The target is a DUF982 domain-containing protein from Rhizobium, possibly just one domain of it.

Target sequence: MLTCGIWHGPVSFQLHPFGAFRTIKSSSEALDYLLTYWPVEHVEAYEDALVICRAAIEGKSNPELAKDAFIVAAYEAGIHMKLGYFR

Starting nanobody, numbered sequentially along the chain: EVQLVESGGGLVQAGGSLRLSCAASGSISDILIEGWYRQAPGKQRVVVASINQDGRKNYSNSVKGRFTISRDNAKNTVYLQMNSLKPEDTAVYYCWLIDSDRQLYWGQGTQVTVSS

Backbone model:
């Protein structure tokens, strides 16, 4: 059981153009960014990510799928991301 | 311009199987990650399964062991093989993908209905 929602691999993103890249590796970190630092209006993918990240933190959802939902939300928001792979 | 075209949905009895397909049409770069969401009536939309560029697959707890995601790169098509279907799997299933040009694409959804 992964109650903190640690991901297999991290993601890195810029919240603002030309800003520093931020790197996160867990659903709780993703939730913090969704709630505190999201740079655009909240759209459907944002709401999906919020729900799934909370569920993953509670151990009710696969944290890798919360990572996927966060990535989708970031892409819809126009956030520039580097995707990490673990083989 | 790229369009995702889902197929394979329909009505099936509990215990049955369906295979969903999501074909990308148009000129598409390498796929970085793709997957399936579903939305049941009156429920939040949820991620069902994903497959990344190196072939790593992830499933929601409710479908693990019953559903299999796979990809045919030559056809730019992702599949969701759904076995041992239950009424609670009834939903509209949406495919999505992110390509190497960092574009996100969505399908329009296909209905899956599982009768008891």
């Amino acid at each position: 059981m992964l109650t903190c929602g640690i991901w297999h691999g991290p993601v890195s993103f810029q919240l603002h153009p030309f800003g520093a890249f931020r790197t996160i590796k867990s659903s709780s970190e993703a939730l913090d960014y969704l709630l505190t630092y999201w740079p655009v209006e909240h759209v459907e993918a944002y709401e999906d990510a919020l729900v799934i990240c909370r569920a993953a933190i509670e151990g009710k959802s696969n944290p890798e799928l919360a990572k996927d939902a966060f990535i989708v939300a970031a892409y819809e928001a126009g956030i520039h991301m580097k995707l990490g792979y673990f083989r | 311009e790229v369009q995702l075209v889902e197929s394979g949905g329909g009505l099936v009895q509990a215990g049955g199987s369906l295979r969903l397909s999501c074909a990308a049409s148009g000129s598409i770069s390498d796929i970085l990650i793709e997957g399936w969401y579903r939305q049941a009536p009156g429920k939040q939309r949820v991620v069902v399964a994903s497959i990344n560029q190196d072939g790593r697959k992830n499933y929601s707890n409710s479908v693990k062991g019953r559903f299999t995601i796979s990809r045919d790169n030559a056809k730019n098509t992702v599949y969701l093989q759904m076995n041992s279907l239950k009424p609670e799997d009834t939903a509209v299933y949406y495919c999505w993908l992110i390509d190497s040009d960092r574009q996100l694409y969505w399908g329009q959804g296909t209905q899956v209905t599982v009768s008891s």

Every structure and binding outcome described here is a computational prediction, not a measurement.

What do the nanobody mutations D54S, R56W and R102E do to the interaction with the target? They are predicted to loosen it. In the starting design, D54 and R56 of CDR2 touch the target's R87 and H8 respectively, while R102 of CDR3 rests on target Y75 and hydrogen-bonds to the M81 backbone. The variant has no reliable pose to show which contacts survive, and the starting design remains the current lead.

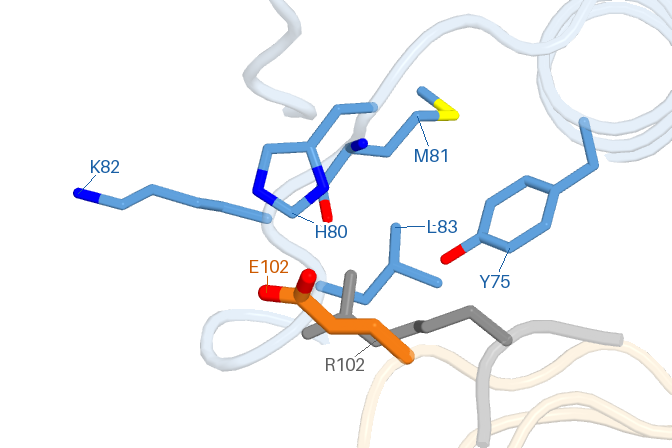
R102E near target Y75, M81 and L83, with the old side chain gray, the new one orange and target residues blue. These views use one predicted model apiece and draw its polar contacts as dashes; the text follows the consensus of the predictions, so the two can differ.

Does the S50N, W96L, L104N variant still hold onto the target as well as before? No, its modelled hold is far weaker. S50 hydrogen-bonds to target D68, and in CDR3, W96 covers target D68 and V72 while L104 covers Y75 and E76. The variant cannot be placed confidently, but a smaller residue at 96 and a polar one at 104 may strip nonpolar cover from this helix.

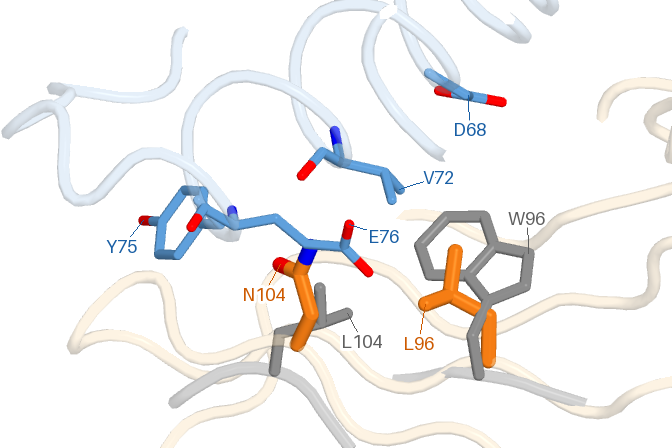
L104N and W96L, laid onto the earlier pose, near target D68, V72, Y75 and E76.

Does binding survive Q53I, D54E and N58H in CDR2 intact? No, it is predicted to weaken greatly. Q53 has no stable contact, D54 meets target R87, and N58 lies against target E64 and L65. Histidine may fit that spot poorly, though no dependable pose confirms it.

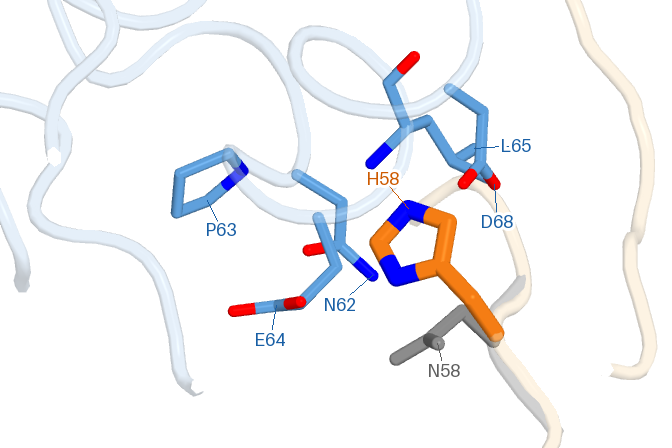
N58H, laid onto the earlier pose, near target N62, E64 and L65.

How do L32R, Y59L and L104K affect the interaction? They loosen it sharply in the prediction, leaving the pose uncertain. L32 in CDR1 touches target L83, Y59 makes a backbone hydrogen bond with target N62, and L104 leans on target Y75 and E76. Putting charges in place of two contacting leucines is a plausible cost.

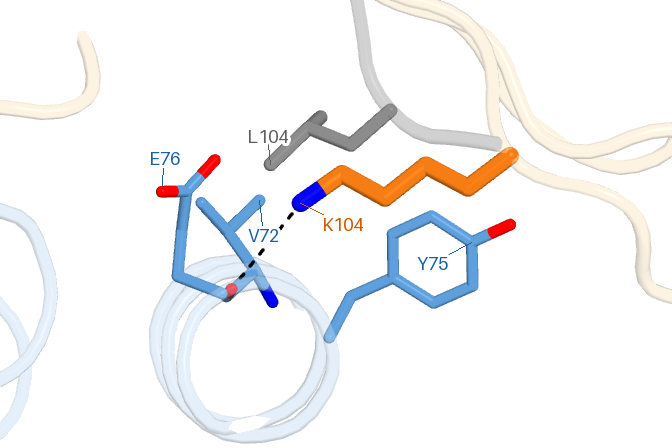
L104K near target V72, Y75 and E76.

Does the D54T, Y59V, I98L variant hold on as well as the current lead? No, it is expected to hold far less well. Besides altering the residues next to target R87 and N62, it reshapes the CDR3 side chain lying on target Y75. Leucine is as hydrophobic as isoleucine but branches differently; with no trustworthy pose, the cause stays open.

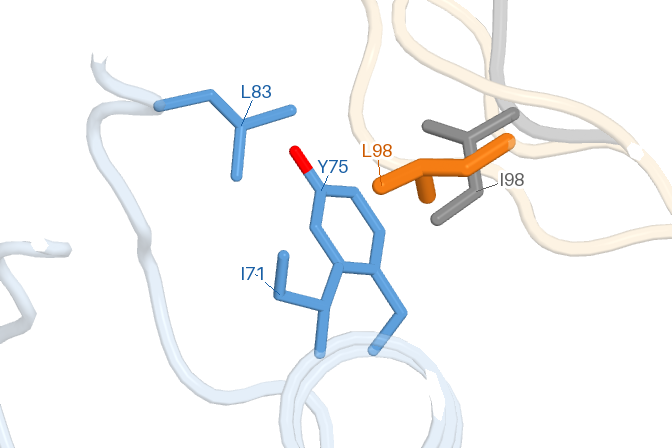
I98L, laid onto the earlier pose, near target I71, Y75 and L83.

Does binding come through L32W, I33L and Q103V intact? Yes, and it is predicted to improve. W32 keeps the contact with target L83. Where I33 only grazes target D68, L33 sits against both D68 and I71, while position 103 makes no lasting contact either way. Fuller hydrophobic packing by CDR1 may outweigh the lost salt bridge between framework R45 and target D48. This variant becomes the current lead.

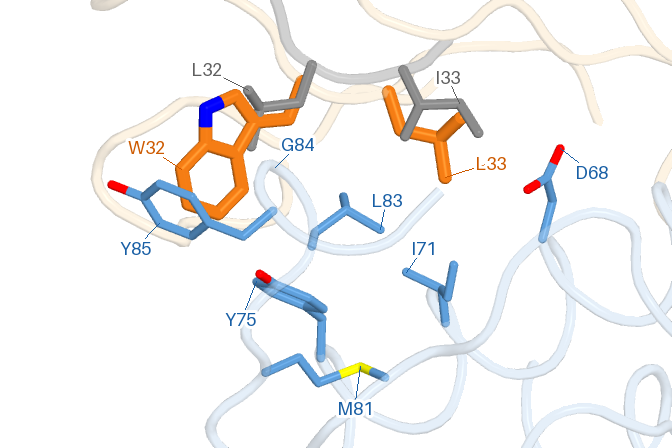
L32W and I33L near target D68, I71 and L83.

What do D30R, E34S and R102D do to the interaction? They are predicted to tighten it. R102 lies against target Y75 and H80, whereas the shorter D102 hydrogen-bonds to Y75 and packs against Y75 and L83. Nanobody R45 also regains its salt bridge with target D48. Positions 30 and 34 have no stable contacts before or after, though they could act indirectly. All three mutations are carried forward.

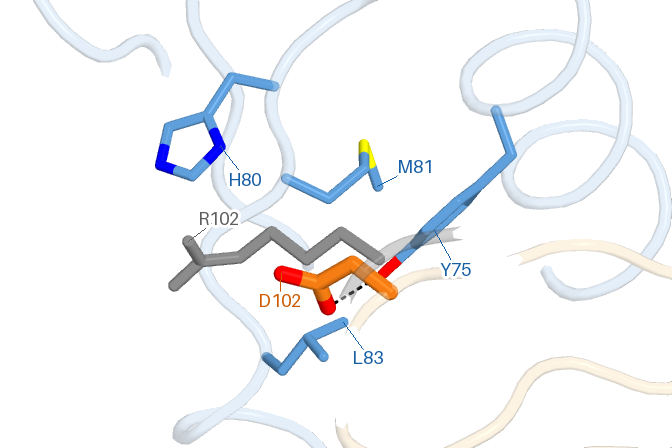
R102D near target Y75, H80 and L83.

Does the S50Q, R56N, L104F variant still grip the target as well? No, its computed grip is much weaker. The mutations replace the hydrogen-bond partners of target D68 (S50) and H8 (R56), and the leucine spanning target V72, Y75 and E76. Larger side chains at 50 and 104 could crowd the helix, but no reliable pose emerges.

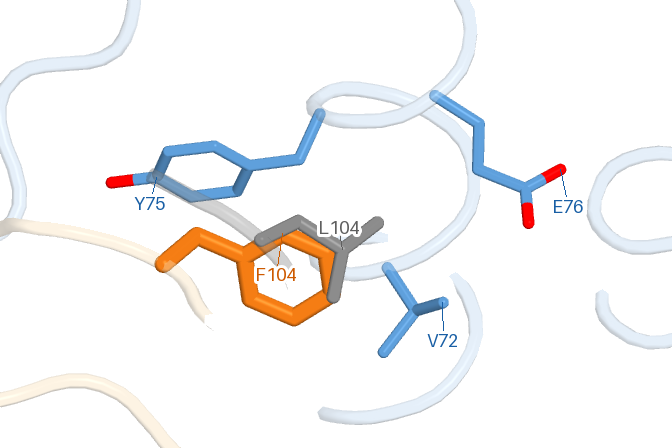
L104F near target V72, Y75 and E76.

Does binding survive W32Y, L33M and L104K intact? No, predicted binding drops steeply, and the nanobody adopts a different pose. Y32 keeps target L83 but trades F86 for I71 and Y85, and M33 adds target V72. K104 keeps only Y75 of the three target residues leucine covers. The new CDR1 contacts apparently do not compensate.

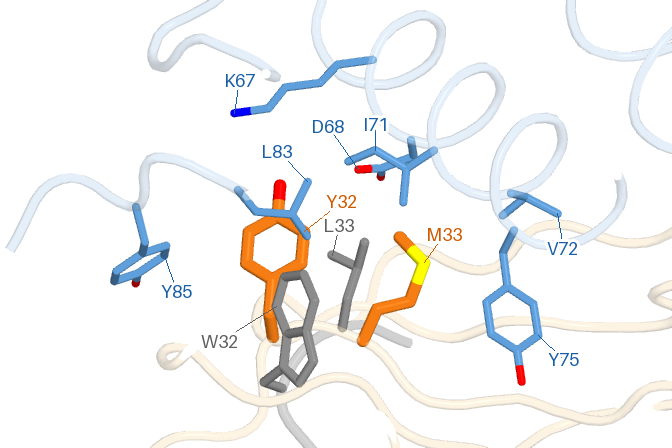
W32Y and L33M near target D68, I71, V72, L83 and Y85.

What happens to the interaction with W32L and Y59H? It tightens in the model. Leucine returns to position 32 and touches target G84 and F86, where tryptophan touches L83 and F86. H59 restores the backbone hydrogen bond with target N62, which has faded in the current lead. CDR2 also engages the target's C-terminal loop: N52 hydrogen-bonds to the F86 backbone, Q53 rests on Y85, and D54 hydrogen-bonds to Y85. The smaller residue at 32 may let that loop settle closer. This variant is the new current lead.

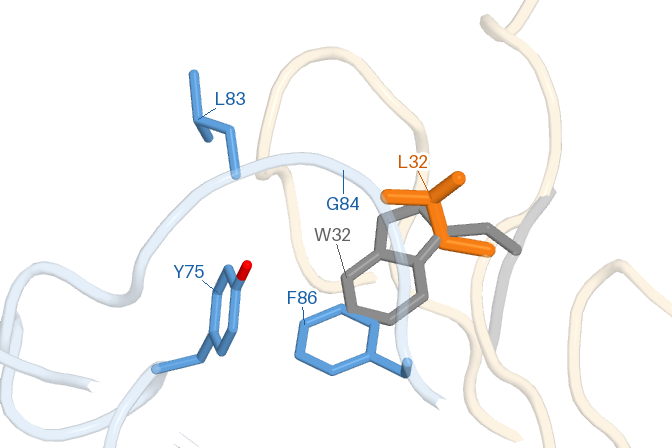
W32L near target L83, G84 and F86.

Does the L32I, R56E, N58G variant hold on as well as before? No, it is predicted to hold less well. I32 touches target L83 instead of G84 and F86, E56 loses target H8, and G58 has no side chain to lay on target E64 and L65. The hydrogen bonds from N52 and D54 to the target's C-terminal loop also disappear, so the cost is probably spread across several sites.

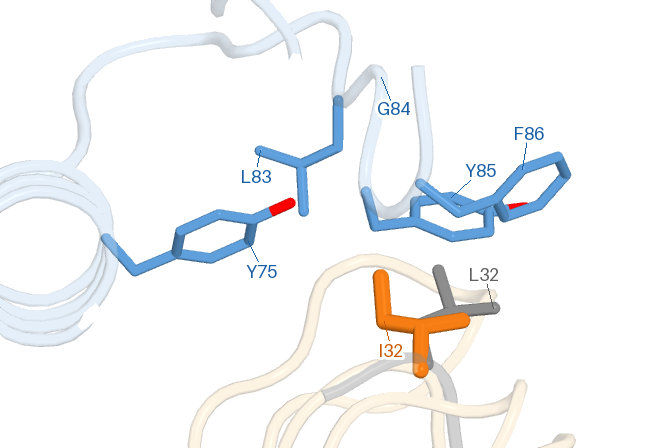
L32I near target L83, G84 and F86.

Is binding left intact by R56K, D102R and L104G? No, it is predicted to weaken greatly, and the pose shifts. K56 loses target H8 despite keeping the positive charge. R102 exchanges the contacts with target Y75 and L83 for a hydrogen bond to H80, and G104 only brushes Y75. Uncovering that tyrosine from two positions likely contributes.

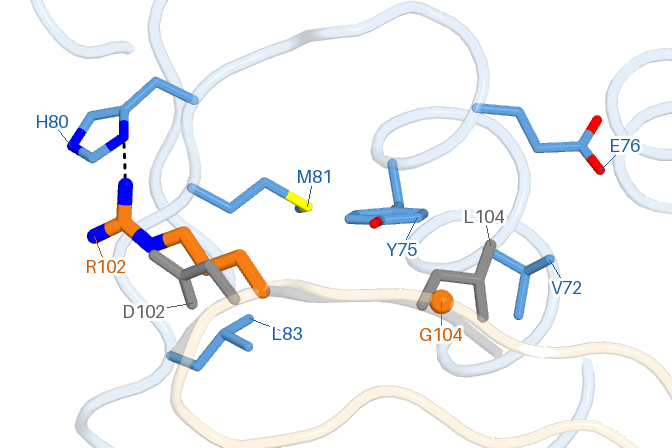
D102R and L104G near target Y75, E76, H80 and L83.

What do L32I, L33S and L104E do to the interaction? They loosen it severely in the prediction, with no dependable pose. L32 touches target G84 and F86, and L33 bridges target D68, I71 and F86, a span too wide for a small, polar serine. Glutamate at 104 could also be repelled by target E76.

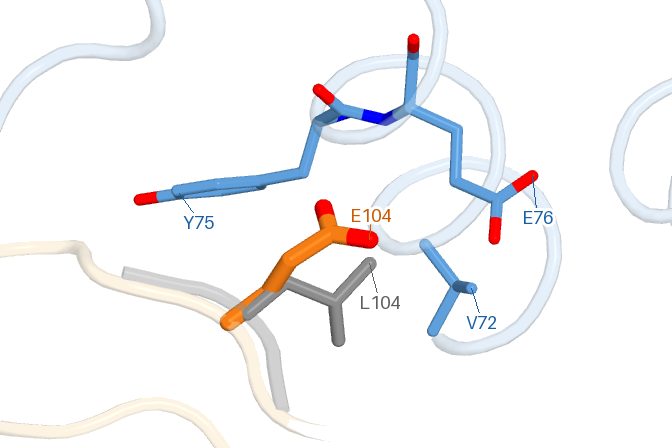
L104E, laid onto the earlier pose, near target V72, Y75 and E76.

Does the D54Y, D102Y variant keep the same hold on the target? No, its modelled hold is far weaker. Y54 gives up the hydrogen bond to target Y85 and rests on R87, while Q53 also loses Y85. Y102 still packs against target Y75 and L83 but lacks the hydrogen bond to Y75. Aromatic bulk seems a poor substitute for these short polar links.

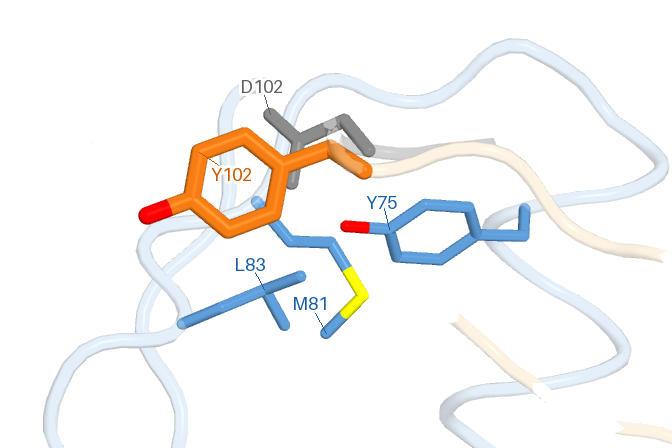
D102Y near target Y75, M81 and L83.

Does binding survive L32F, N58A and L104E intact? No, it is expected to weaken greatly, and the nanobody binds in another pose. F32 leaves target G84 and F86 and merely skims D68, A58 loses target E64 and L65, and E104 moves from target Y75 and E76 to L83. With three separate contact sites disturbed, no single mutation can be blamed.

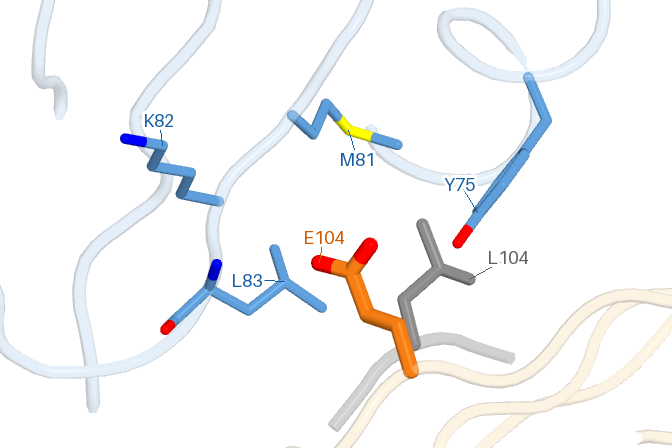
L104E, with the old binder laid onto the new pose, near target Y75, M81 and L83.

How do N58T, D102S and L104I change the interaction? They are predicted to loosen it. T58 keeps target E64 and L65 and adds N62, and I104 keeps target Y75 while trading E76 for V72. S102, however, loses target L83 and the hydrogen bond to Y75. D54 switches from target Y85 to a salt bridge with R87, which apparently does not offset the losses.

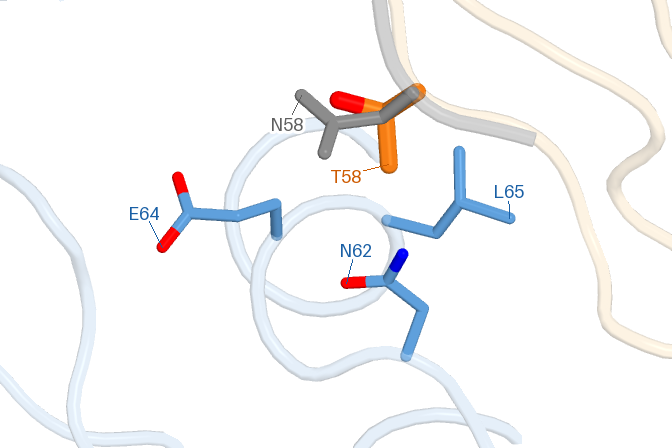
N58T near target N62, E64 and L65.

Does the Q53L, H59F, D102Y variant hold on as well as the current lead? No, its computed hold is weaker. F59 keeps the backbone hydrogen bond with target N62, a link that needs no particular side chain. L53 and D54 both lose target Y85, and Y102 again packs without hydrogen-bonding to target Y75. Those two target tyrosines probably account for the difference.

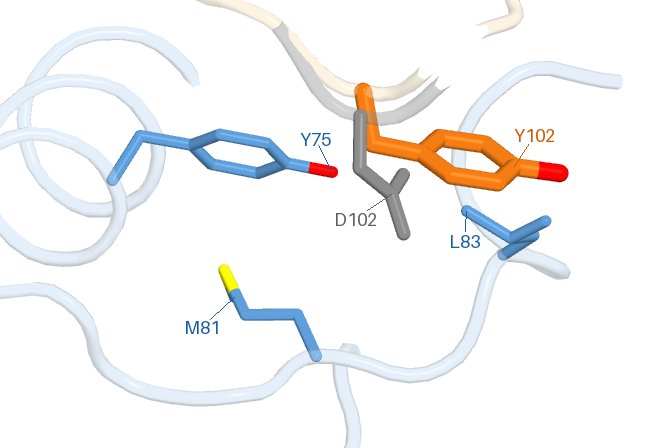
D102Y near target Y75, M81 and L83.

Does binding survive S50A and N52T in CDR2 intact? No, it is predicted to weaken greatly. A50 still touches target D68 but has no hydroxyl to bond with it, and T52 loses the hydrogen bond to the target's F86 backbone. L33 and R45 shed some packing too, suggesting that these polar links help seat the wider interface.

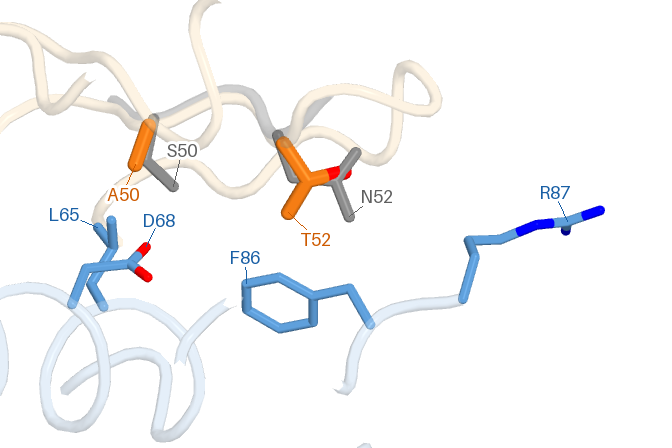
S50A and N52T near target D68 and F86.

The best design overall is the lead reached with W32L and Y59H. It differs from the start by D30R, I33L, E34S, Y59H, R102D and Q103V, and is predicted to bind far better, with moderate confidence in the modelled interface.

Final sequence: EVQLVESGGGLVQAGGSLRLSCAASGSISRILLSGWYRQAPGKQRVVVASINQDGRKNHSNSVKGRFTISRDNAKNTVYLQMNSLKPEDTAVYYCWLIDSDDVLYWGQGTQVTVSS

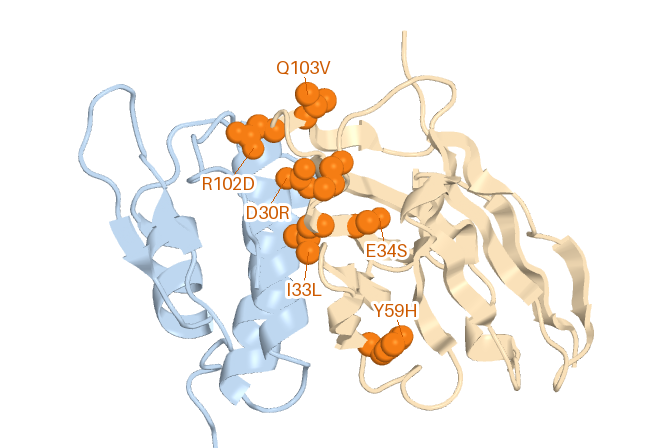
The final complex, with the target pale blue, the nanobody pale orange and side chains that differ from the start as orange spheres.

Because every variant combines mutations, preferences at single positions are inferences. The predictions favor hydrophobic cover along the target's D68 to E76 helix from nanobody L33, W96, I98, L104 and W106, with L32 against the target's C-terminal loop. They also favor compact hydrogen-bonding side chains: S50 for target D68, N52 for the F86 backbone, D54 for Y85 and D102 for Y75. Around these, framework R45 pairs with target E44 and D48, R56 rests on target H8, N58 lies on target E64 and L65, and the backbone at 59 meets target N62.

The predictions disfavor variants that put charged or polar residues in place of the leucines at 32, 33 and 104, introduce tyrosine at 54 or 102, or remove the side chain at 58. Every variant that replaces S50 or L104 fares worse, even with another hydrophobic residue at 104.